Antibody Fv designs against thioredoxin

The surface covered by the Fv centred on thioredoxin's active-site loop, with its tryptophan and cysteine pair, and extended to an acidic patch and neighbouring loops. The structures and outcomes here are computed predictions, with no measured affinity behind them.

Target sequence: MPKFLKNKDEFDTALSDAKAAKKWVVIDFTASWCGPCKMIAPKFEEMEKQFTNVAFYKIDVDDNDEVAEAQGISAMPTFKFFYDGVEEKSKTMKGANEAKLRSTLEEISK

Starting Fv: VH: QVQLQQSGAELVRPGASVTLSCKASGYNSTGNFIHWVKQTPVHGLEWIGTIDFVLGSAAYNQKFKGKAILTAGKSSSTAYMELRSLTSEDSAVYYCTGRGYYRDYWGQGTLVTVSA VL: DVVMTQTPLSLPVSLGDQASISCRSSQSLLDDNGNQVLHWYLQKPGQSPNLLIYKASNLYSGVPDRFSGSGSGTDFTLKISRVEAEDLGVYFCSQTKQLPFTFGGGTKLEIK

This is the structural model for those sequences.
Amino acid sequence: MPKFLKNKDEFDTALSDAKAAKKWVVIDFTASWCGPCKMIAPKFEEMEKQFTNVAFYKIDVDDNDEVAEAQGISAMPTFKFFYDGVEEKSKTMKGANEAKLRSTLEEISK
Amino acid sequence: QVQLQQSGAELVRPGASVTLSCKASGYNSTGNFIHWVKQTPVHGLEWIGTIDFVLGSAAYNQKFKGKAILTAGKSSSTAYMELRSLTSEDSAVYYCTGRGYYRDYWGQGTLVTVSA
Amino acid sequence: DVVMTQTPLSLPVSLGDQASISCRSSQSLLDDNGNQVLHWYLQKPGQSPNLLIYKASNLYSGVPDRFSGSGSGTDFTLKISRVEAEDLGVYFCSQTKQLPFTFGGGTKLEIK
Repeated sequence: MPKFLKNKDEFDTALSDAKAAKKWVVIDFTASWCGPCKMIAPKFEEMEKQFTNVAFYKIDVDDNDEVAEAQGISAMPTFKFFYDGVEEKSKTMKGANEAKLRSTLEEISK
Repeated sequence: QVQLQQSGAELVRPGASVTLSCKASGYNSTGNFIHWVKQTPVHGLEWIGTIDFVLGSAAYNQKFKGKAILTAGKSSSTAYMELRSLTSEDSAVYYCTGRGYYRDYWGQGTLVTVSA
Repeated sequence: DVVMTQTPLSLPVSLGDQASISCRSSQSLLDDNGNQVLHWYLQKPGQSPNLLIYKASNLYSGVPDRFSGSGSGTDFTLKISRVEAEDLGVYFCSQTKQLPFTFGGGTKLEIK
């Protein structure tokens, strides 16, 4: 199960830990009221088990609104990718597109 | 401010189809999806499904698969619901509703009456 | 499907009374984030539903603090400390923990 990051400190720690481990980070920005988020959530969990060299996290935009606002989240779900503590904006995904998410994970796992 | 404006009441015959619309207006409208909800005195509120404007894809309550078809016009910020093969069981008020960042928006509702 | 059961079906009150409405779910509404994913709506006569409380206990923006929500797992309560005329209508609980999203059958708050 991908861990929910509940505040800015947990977000910063997650990026720092992944940087030290030289791992990509994928964060699923989600909400409990979001139907598409609920549909893709089981697939995101399966991908965590498949792509063990990527760190998987979730952020509930209602619970961690400071980070969600700072990250400019305007659609649900949004998947953001980070490496070396830095966001890779070209890989940001909006919407519950399983095939595209999997393709991006395959790309960064090479 | 975000507003969801629904199409007007419909009086239709059994076996026909009807398409309801829900137009979102306002700054940053309703985000990327709209839920549809059915209300009857007997069953109360029932979630029908969700249409995603970004992908144009829909998620359905299994109970309403085949009955409801959800689509979206991205450029017009309008969600549509087609109700097919109407029966008296489909007579209801239908709402569209959207959410984002602690925000809850509901359309005014559309009354559908199926009468012989 | 998660079945949501509200009691009472009708709650007659006098203005100024305290009111309490119960919602029970057929499954725990505790999610992996530690939230109780249960919401409360008010539908006033002739209006669409309006959100009052989200995630069991959080007041929606603009909702008076005479409203409060509590509960965990499968048992939830909405309380109104002093009922006002604008509070009359039908109250619904709702869960969005899992698909399909489901609603309680409603509780009508009405004047004695």

Numbering runs sequentially along each chain rather than following an antibody scheme. Binder residues are marked heavy-chain or light-chain, and unmarked residues are the target's. Each design was built on the current lead, initially the starting Fv, and compared with it.

Design 1 made the heavy-chain CDR-H3 replacements G100→W and Y102→K. The glycine had only grazed W33, while the tyrosine lay against D62 and D65 and hydrogen-bonded to the D62 backbone. The pair was predicted to be very helpful and became the current lead. The tryptophan packed against W33, S74, A75 and M76, and the lysine formed a salt bridge with D65. Heavy-chain R99 also gained one with D62. Filling empty space and complementing the acidic patch may both have contributed.

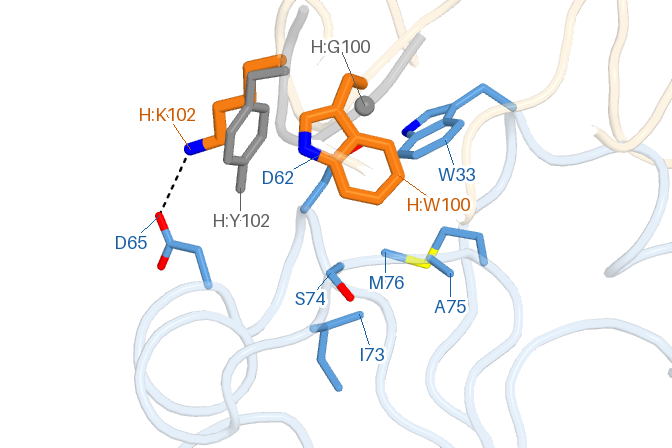
Heavy-chain G100→W and Y102→K beside W33, D62, D65 and I73 to M76, with old side chains gray, new ones orange and target residues blue. Dashes in these pictures mark polar contacts in a single prediction; the text counts only contacts that most of the models share.

Design 2 combined light-chain N35→D and T96→D. The asparagine had hydrogen-bonded to D63, and the threonine to the S32 backbone and, through its own backbone, to K38. The prediction was that this was harmful. Light-chain D96 found a hydrogen bond to the W33 backbone, but light-chain D35 sat close to D60 and D63, where like charges probably repelled.

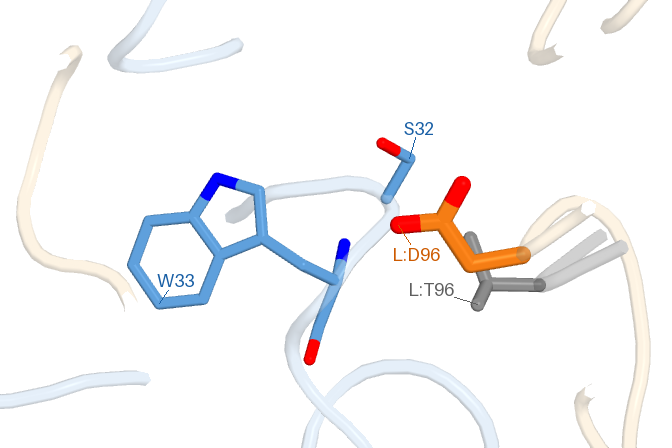
Light-chain T96→D with target S32 and W33.

Design 3 paired heavy-chain Y101→R with light-chain N33→D. The tyrosine had rested on V61 and A68 and hydrogen-bonded with W33 and I73; the asparagine had touched F4 and bonded with K6 and D63. These replacements were predicted to be harmless but no advance, so the lead stayed. The arginine touched only E69, and the aspartate approached the like-charged D60 and D63. A new salt bridge from light-chain D31 to K38 may have offset the losses.

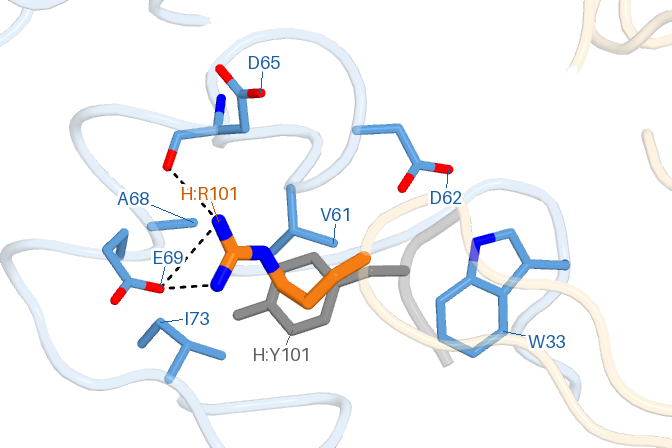
Heavy-chain Y101→R with target W33, V61, A68, E69 and I73.

Design 4 introduced heavy-chain K102→H, at the salt bridge with D65, and light-chain F101→E, where the ring had packed against G35 and K38. Together they were predicted to be harmful. The histidine, usually uncharged, still touched D62 but made no salt bridge, and the glutamate held no lasting contact. Heavy-chain H35 also lost its hydrogen bond to the W33 backbone. Lost charge pairing or lost packing could each account for the result.

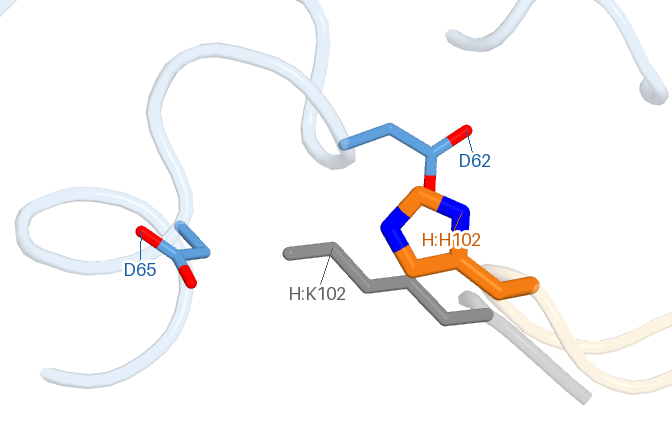
Heavy-chain K102→H with target D62 and D65.

Design 5 contained heavy-chain T30→S and V54→R and light-chain N35→S. The threonine had made no stable contact, the valine had leaned on K94, and the asparagine had bonded to D63. This set was predicted to be harmful. The serines only brushed the target and the arginine found no partner, while heavy-chain L55 slipped off A96 and N97. Serine was perhaps too short for D63, and arginine a poor neighbour for K94.

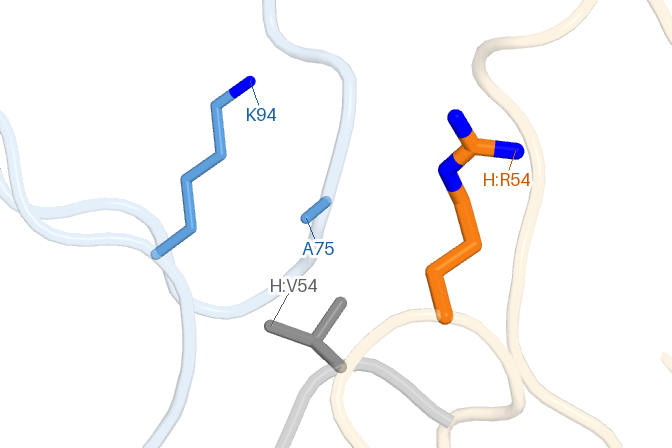
Heavy-chain V54→R with target A75 and K94.

Design 6 made heavy-chain S57→E, R99→K and Y101→F. The serine had no regular partner, the arginine had packed on W33 and paired with D62, and the tyrosine had covered V61 and A68. The combination came out harmless in the prediction, level with the lead, and was not kept. The lysine and phenylalanine preserved the packing but dropped the links to D62 and I73. The glutamate hydrogen-bonded to the A96 backbone as heavy-chain L55 left A96 and N97, so gains and losses may have cancelled.

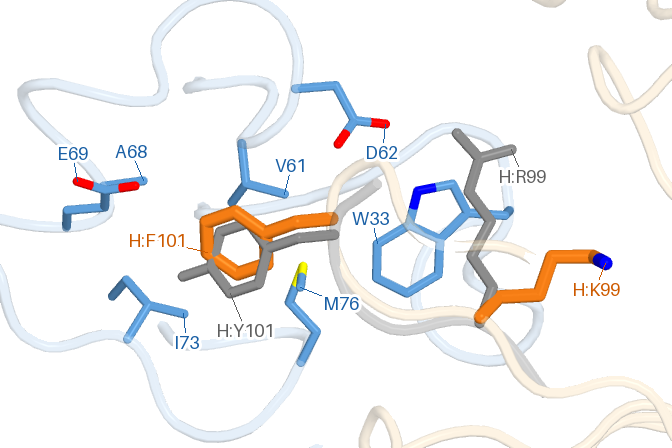
Heavy-chain R99→K and Y101→F with target W33, V61, D62, A68 and I73.

Design 7 used light-chain N35→F and F101→K, altering the hydrogen-bond donor to D63 and the ring against G35 and K38. The predicted effect was very harmful. The new phenylalanine touched D63 but could not hydrogen-bond to it, the lysine made no persistent contact, and heavy-chain H35 lost its bond to W33. Each side chain seemed mismatched, with a nonpolar ring beside a carboxylate and a positive charge replacing the packing against K38.

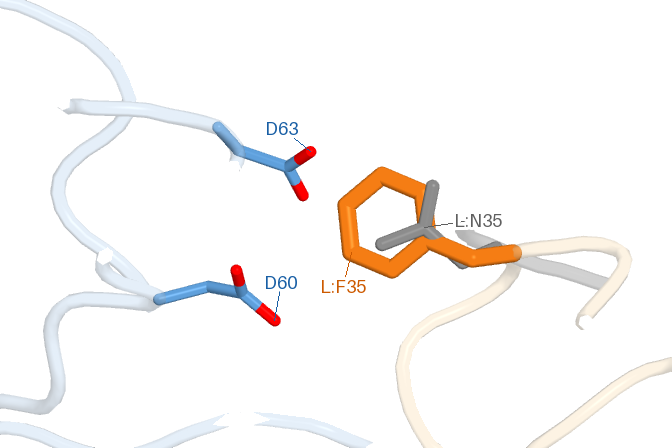
Light-chain N35→F with target D60 and D63.

Design 8 joined heavy-chain L55→Q to light-chain T96→L. The leucine had spanned G95, A96 and N97, and the threonine had bonded to the S32 backbone. They were predicted to be harmful. The glutamine reached the K94 backbone but kept only G95 of the old patch, while the new leucine touched W33 and gave up the S32 bond. The new contacts apparently did not repay those surrendered.

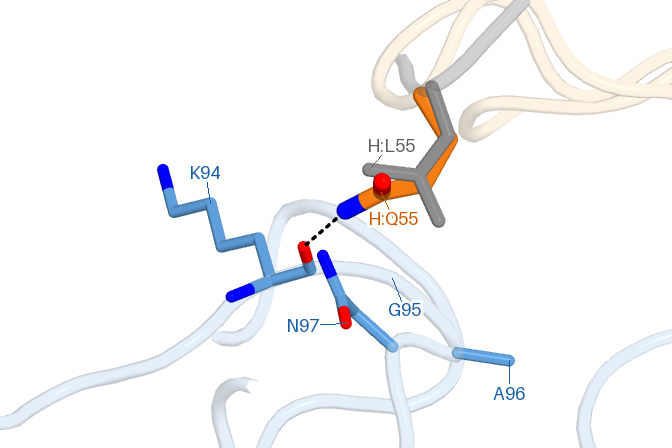
Heavy-chain L55→Q with target K94, G95, A96 and N97.

Design 9 made the light-chain CDR-L3 replacements L99→S and F101→R. Both original residues had packed against K38, and the phenylalanine against G35 too. Modelling predicted the pair to be very harmful. The serine lost touch, the arginine merely skimmed W33, and the heavy-chain H35 bond disappeared. A lysine such as K38 has a long hydrocarbon stem, which probably suited the nonpolar originals better.

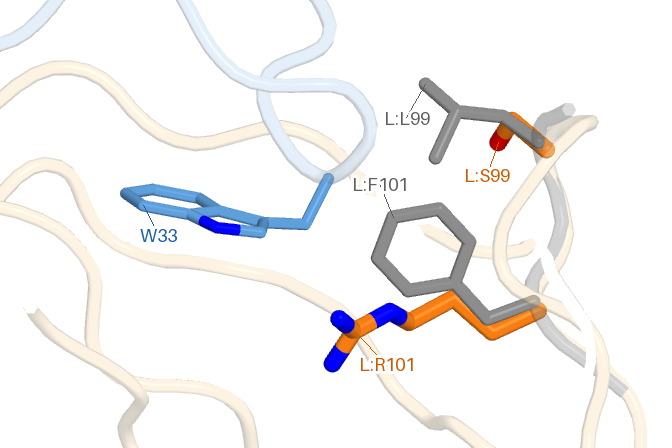
Light-chain L99→S and F101→R near target W33, with the old binder overlaid on the new pose.

Design 10 combined heavy-chain F33→N with light-chain F101→I. The heavy-chain ring had covered W33, C34 and P36, and the light-chain ring G35 and K38. This design was predicted to be harmful. The asparagine retained only P36 and the isoleucine had no dependable contact, suggesting that too much nonpolar cover had been removed from the active-site loop.

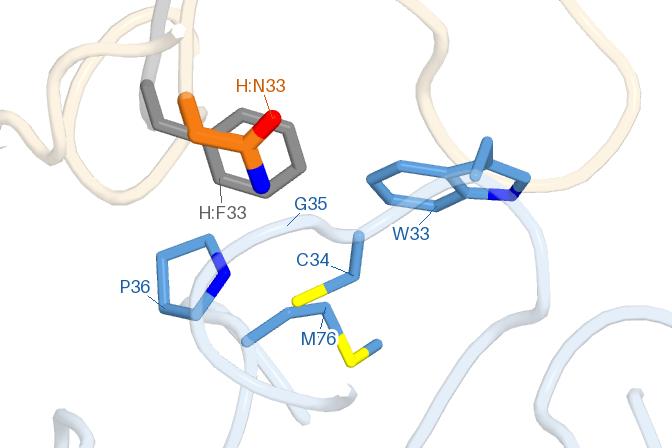
Heavy-chain F33→N with target W33 to P36 and M76.

Design 11 tried heavy-chain F33→M, at the contact with W33, C34 and P36, alongside light-chain L99→G, at the contact with K38. The outcome was predicted to be very harmful. Methionine kept the phenylalanine's partners, whereas glycine left nothing to pack on K38, and heavy-chain H35 lost its bond. The contacts pointed more toward the glycine, though it was not tested alone.

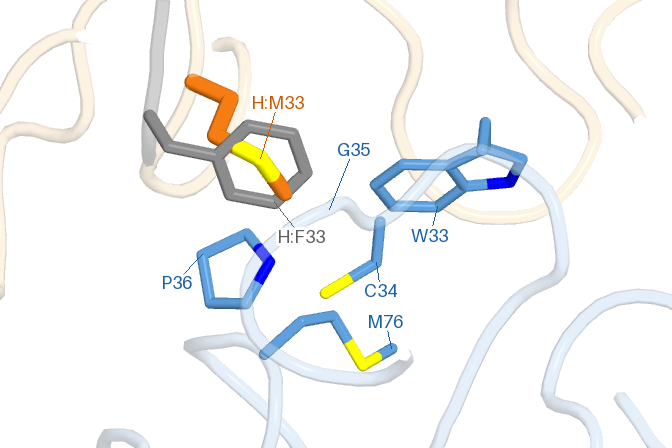
Heavy-chain F33→M with target W33 to P36 and M76.

Design 12 comprised heavy-chain Y101→F and light-chain D32→S and T96→D. The tyrosine had touched W33, V61, A68 and I73, the aspartate had lain against F4 near the like-charged E45, and the threonine had bonded to S32. Collectively they were predicted to be harmful. The phenylalanine kept V61 and A68 but lost the hydrogen bonds, the serine moved to M1, and light-chain D96 bonded to W33 instead of S32. Removing the charge near E45 was evidently not enough, but the contacts identified no clear cause.

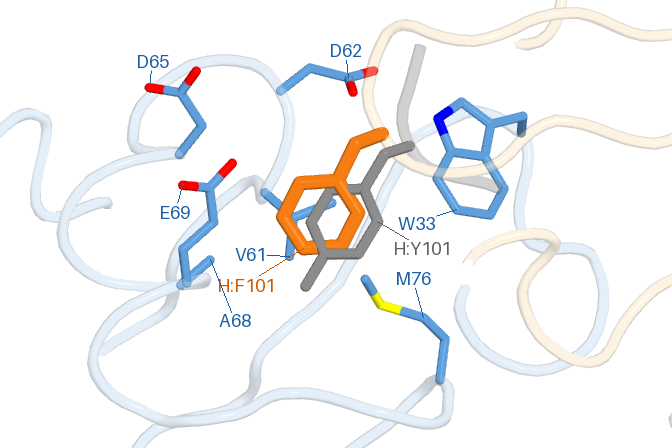
Heavy-chain Y101→F with target W33, V61, D65 and A68.

Design 13 made light-chain N33→H, L99→P and F101→V. The asparagine had contacted F4, K6 and D63, and the other two had flanked K38. These were predicted to be harmful. The histidine packed against F4, T30 and A31 and bonded to D60, but neither proline nor valine held the target, and the heavy-chain H35 bond was lost. The shorter CDR-L3 side chains probably cost more than any gain from histidine.

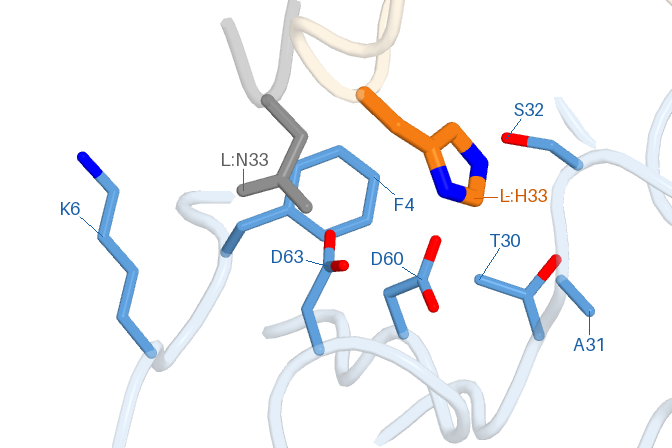
Light-chain N33→H with target F4, K6, T30, A31, D60 and D63.

Design 14 carried light-chain D32→T, L99→W and F101→Y, replacing the aspartate by F4 and E45 and the two residues packed on K38. The prediction classed it as harmful. Threonine touched M1, and tyrosine met W33 and bonded to the G35 backbone, but tryptophan found no firm contact. Neither ring packed on K38, and heavy-chain W100 came off W33, so shape seemed to matter more than bulk.

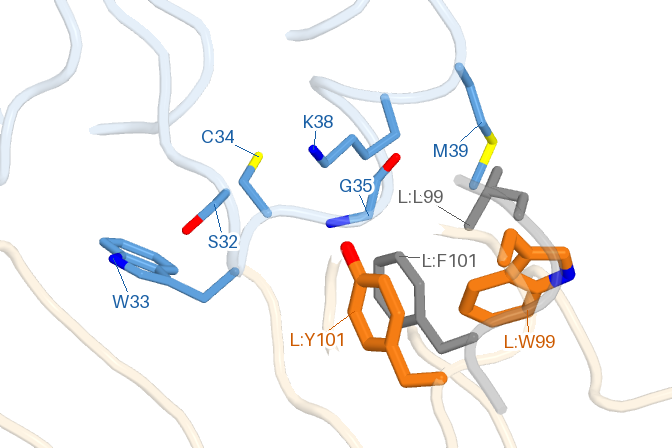
Light-chain L99→W and F101→Y with target W33, G35, K38 and M39.

Design 15 made heavy-chain F33→L, R99→K and Y101→F. The phenylalanine had covered W33, C34 and P36, the arginine had met W33 and D62, and the tyrosine W33, V61, A68 and I73. The set was predicted to be helpful and became the current lead. Leucine kept the ring's partners, lysine stayed on W33, and the new phenylalanine extended its packing to D65 and E69. Light-chain F101 also reached W33. A closer fit around the active-site loop was plausible. Design 6 shared two of these replacements without gain, but it also carried heavy-chain S57→E, so the leucine's role was not isolated.

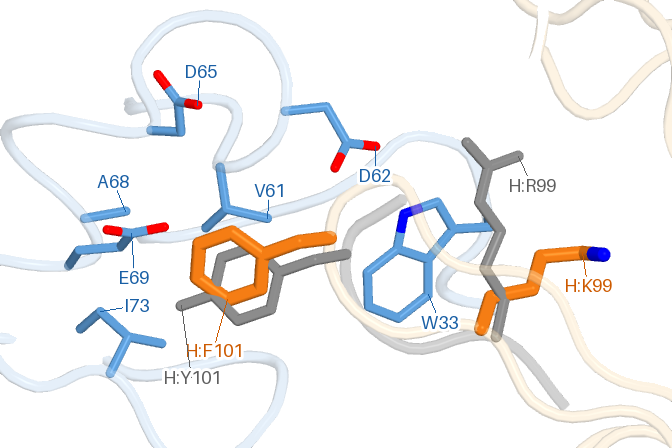
Heavy-chain R99→K and Y101→F with target W33, V61, D62, D65, A68 and E69.

Design 16 brought in light-chain T96→D, K97→R and L99→M. The threonine had bonded to S32, the backbones of threonine and lysine to K38, and the leucine had packed on K38 and M39. This was predicted to be harmful. The backbone bonds survived, but the S32 bond went, methionine traded K38 for G35, and heavy-chain H35 and light-chain F101 let go of W33. A disturbed fit around CDR-L3 was the likely reason.

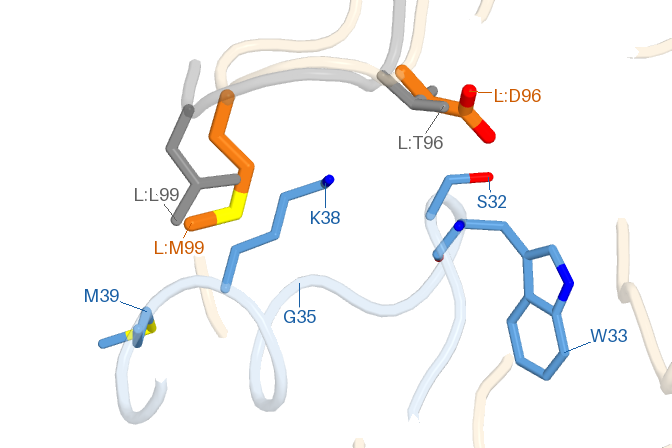
Light-chain T96→D and L99→M with target S32, W33, G35, K38 and M39.

Design 17 placed heavy-chain G31→R and S57→E at positions without lasting target contacts. The two were predicted to be harmful. Arginine scarcely reached S74 and glutamate found no partner, while heavy-chain N32 lost its packing on M76 and heavy-chain L55 left A96 and N97. The longer side chains may have unsettled their neighbours.

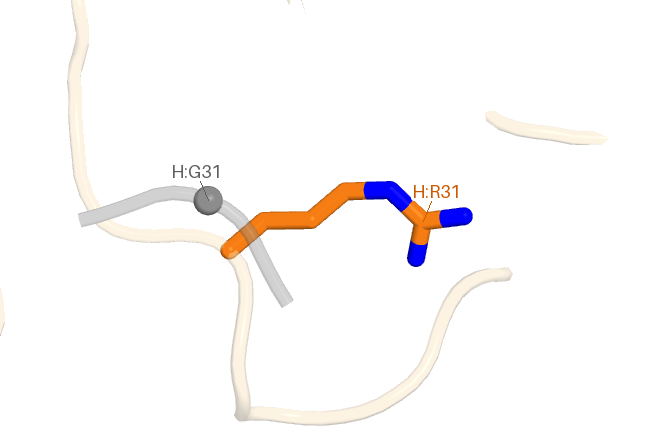
Heavy-chain G31→R, with no target residue near enough to be drawn.

Design 15 was the best overall, carrying heavy-chain F33→L, R99→K, G100→W, Y101→F and Y102→K with an unchanged light chain. It was predicted to be a large improvement on the start, with moderate confidence in the modelled interface.

Final Fv: VH: QVQLQQSGAELVRPGASVTLSCKASGYNSTGNLIHWVKQTPVHGLEWIGTIDFVLGSAAYNQKFKGKAILTAGKSSSTAYMELRSLTSEDSAVYYCTGKWFKRDYWGQGTLVTVSA VL: DVVMTQTPLSLPVSLGDQASISCRSSQSLLDDNGNQVLHWYLQKPGQSPNLLIYKASNLYSGVPDRFSGSGSGTDFTLKISRVEAEDLGVYFCSQTKQLPFTFGGGTKLEIK

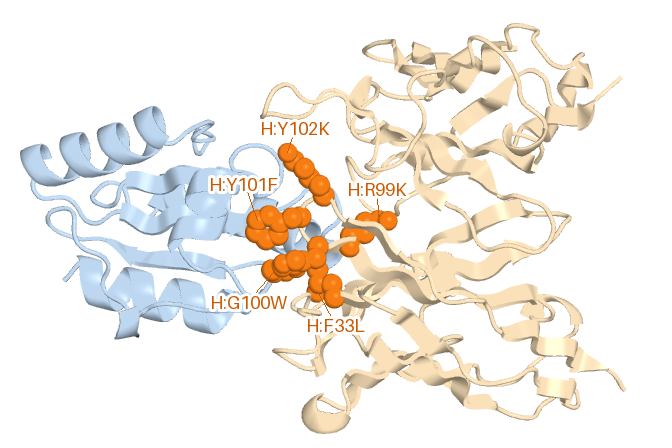
The final complex, with the target pale blue, the binder pale orange and side chains that differ from the start as orange spheres.

Because replacements always came in groups, preferences at single positions remain inferences. The predictions favored nonpolar cover around W33, C34 and P36, with leucine at heavy-chain 33 and tryptophan at heavy-chain 100 bridging to the I73 to M76 loop. They also favored an aromatic ring at heavy-chain 101 over V61 and A68, and leucine at heavy-chain 55 over G95 to N97. The acidic patch was best met by positive charges and hydrogen-bond donors: heavy-chain K102 at D65, light-chain K55 at D60 and D63, and light-chain N35 at D63.

The predictions favored keeping light-chain T96 against S32, and light-chain L99 and F101 against K38, since every design that altered any of them fared worse. So did every design that lost the heavy-chain H35 bond to W33. The things to avoid, on these predictions, were added negative charge facing D60 and D63, charged or shortened side chains in the packing around K38, and long charged residues at the rim with no partner to meet.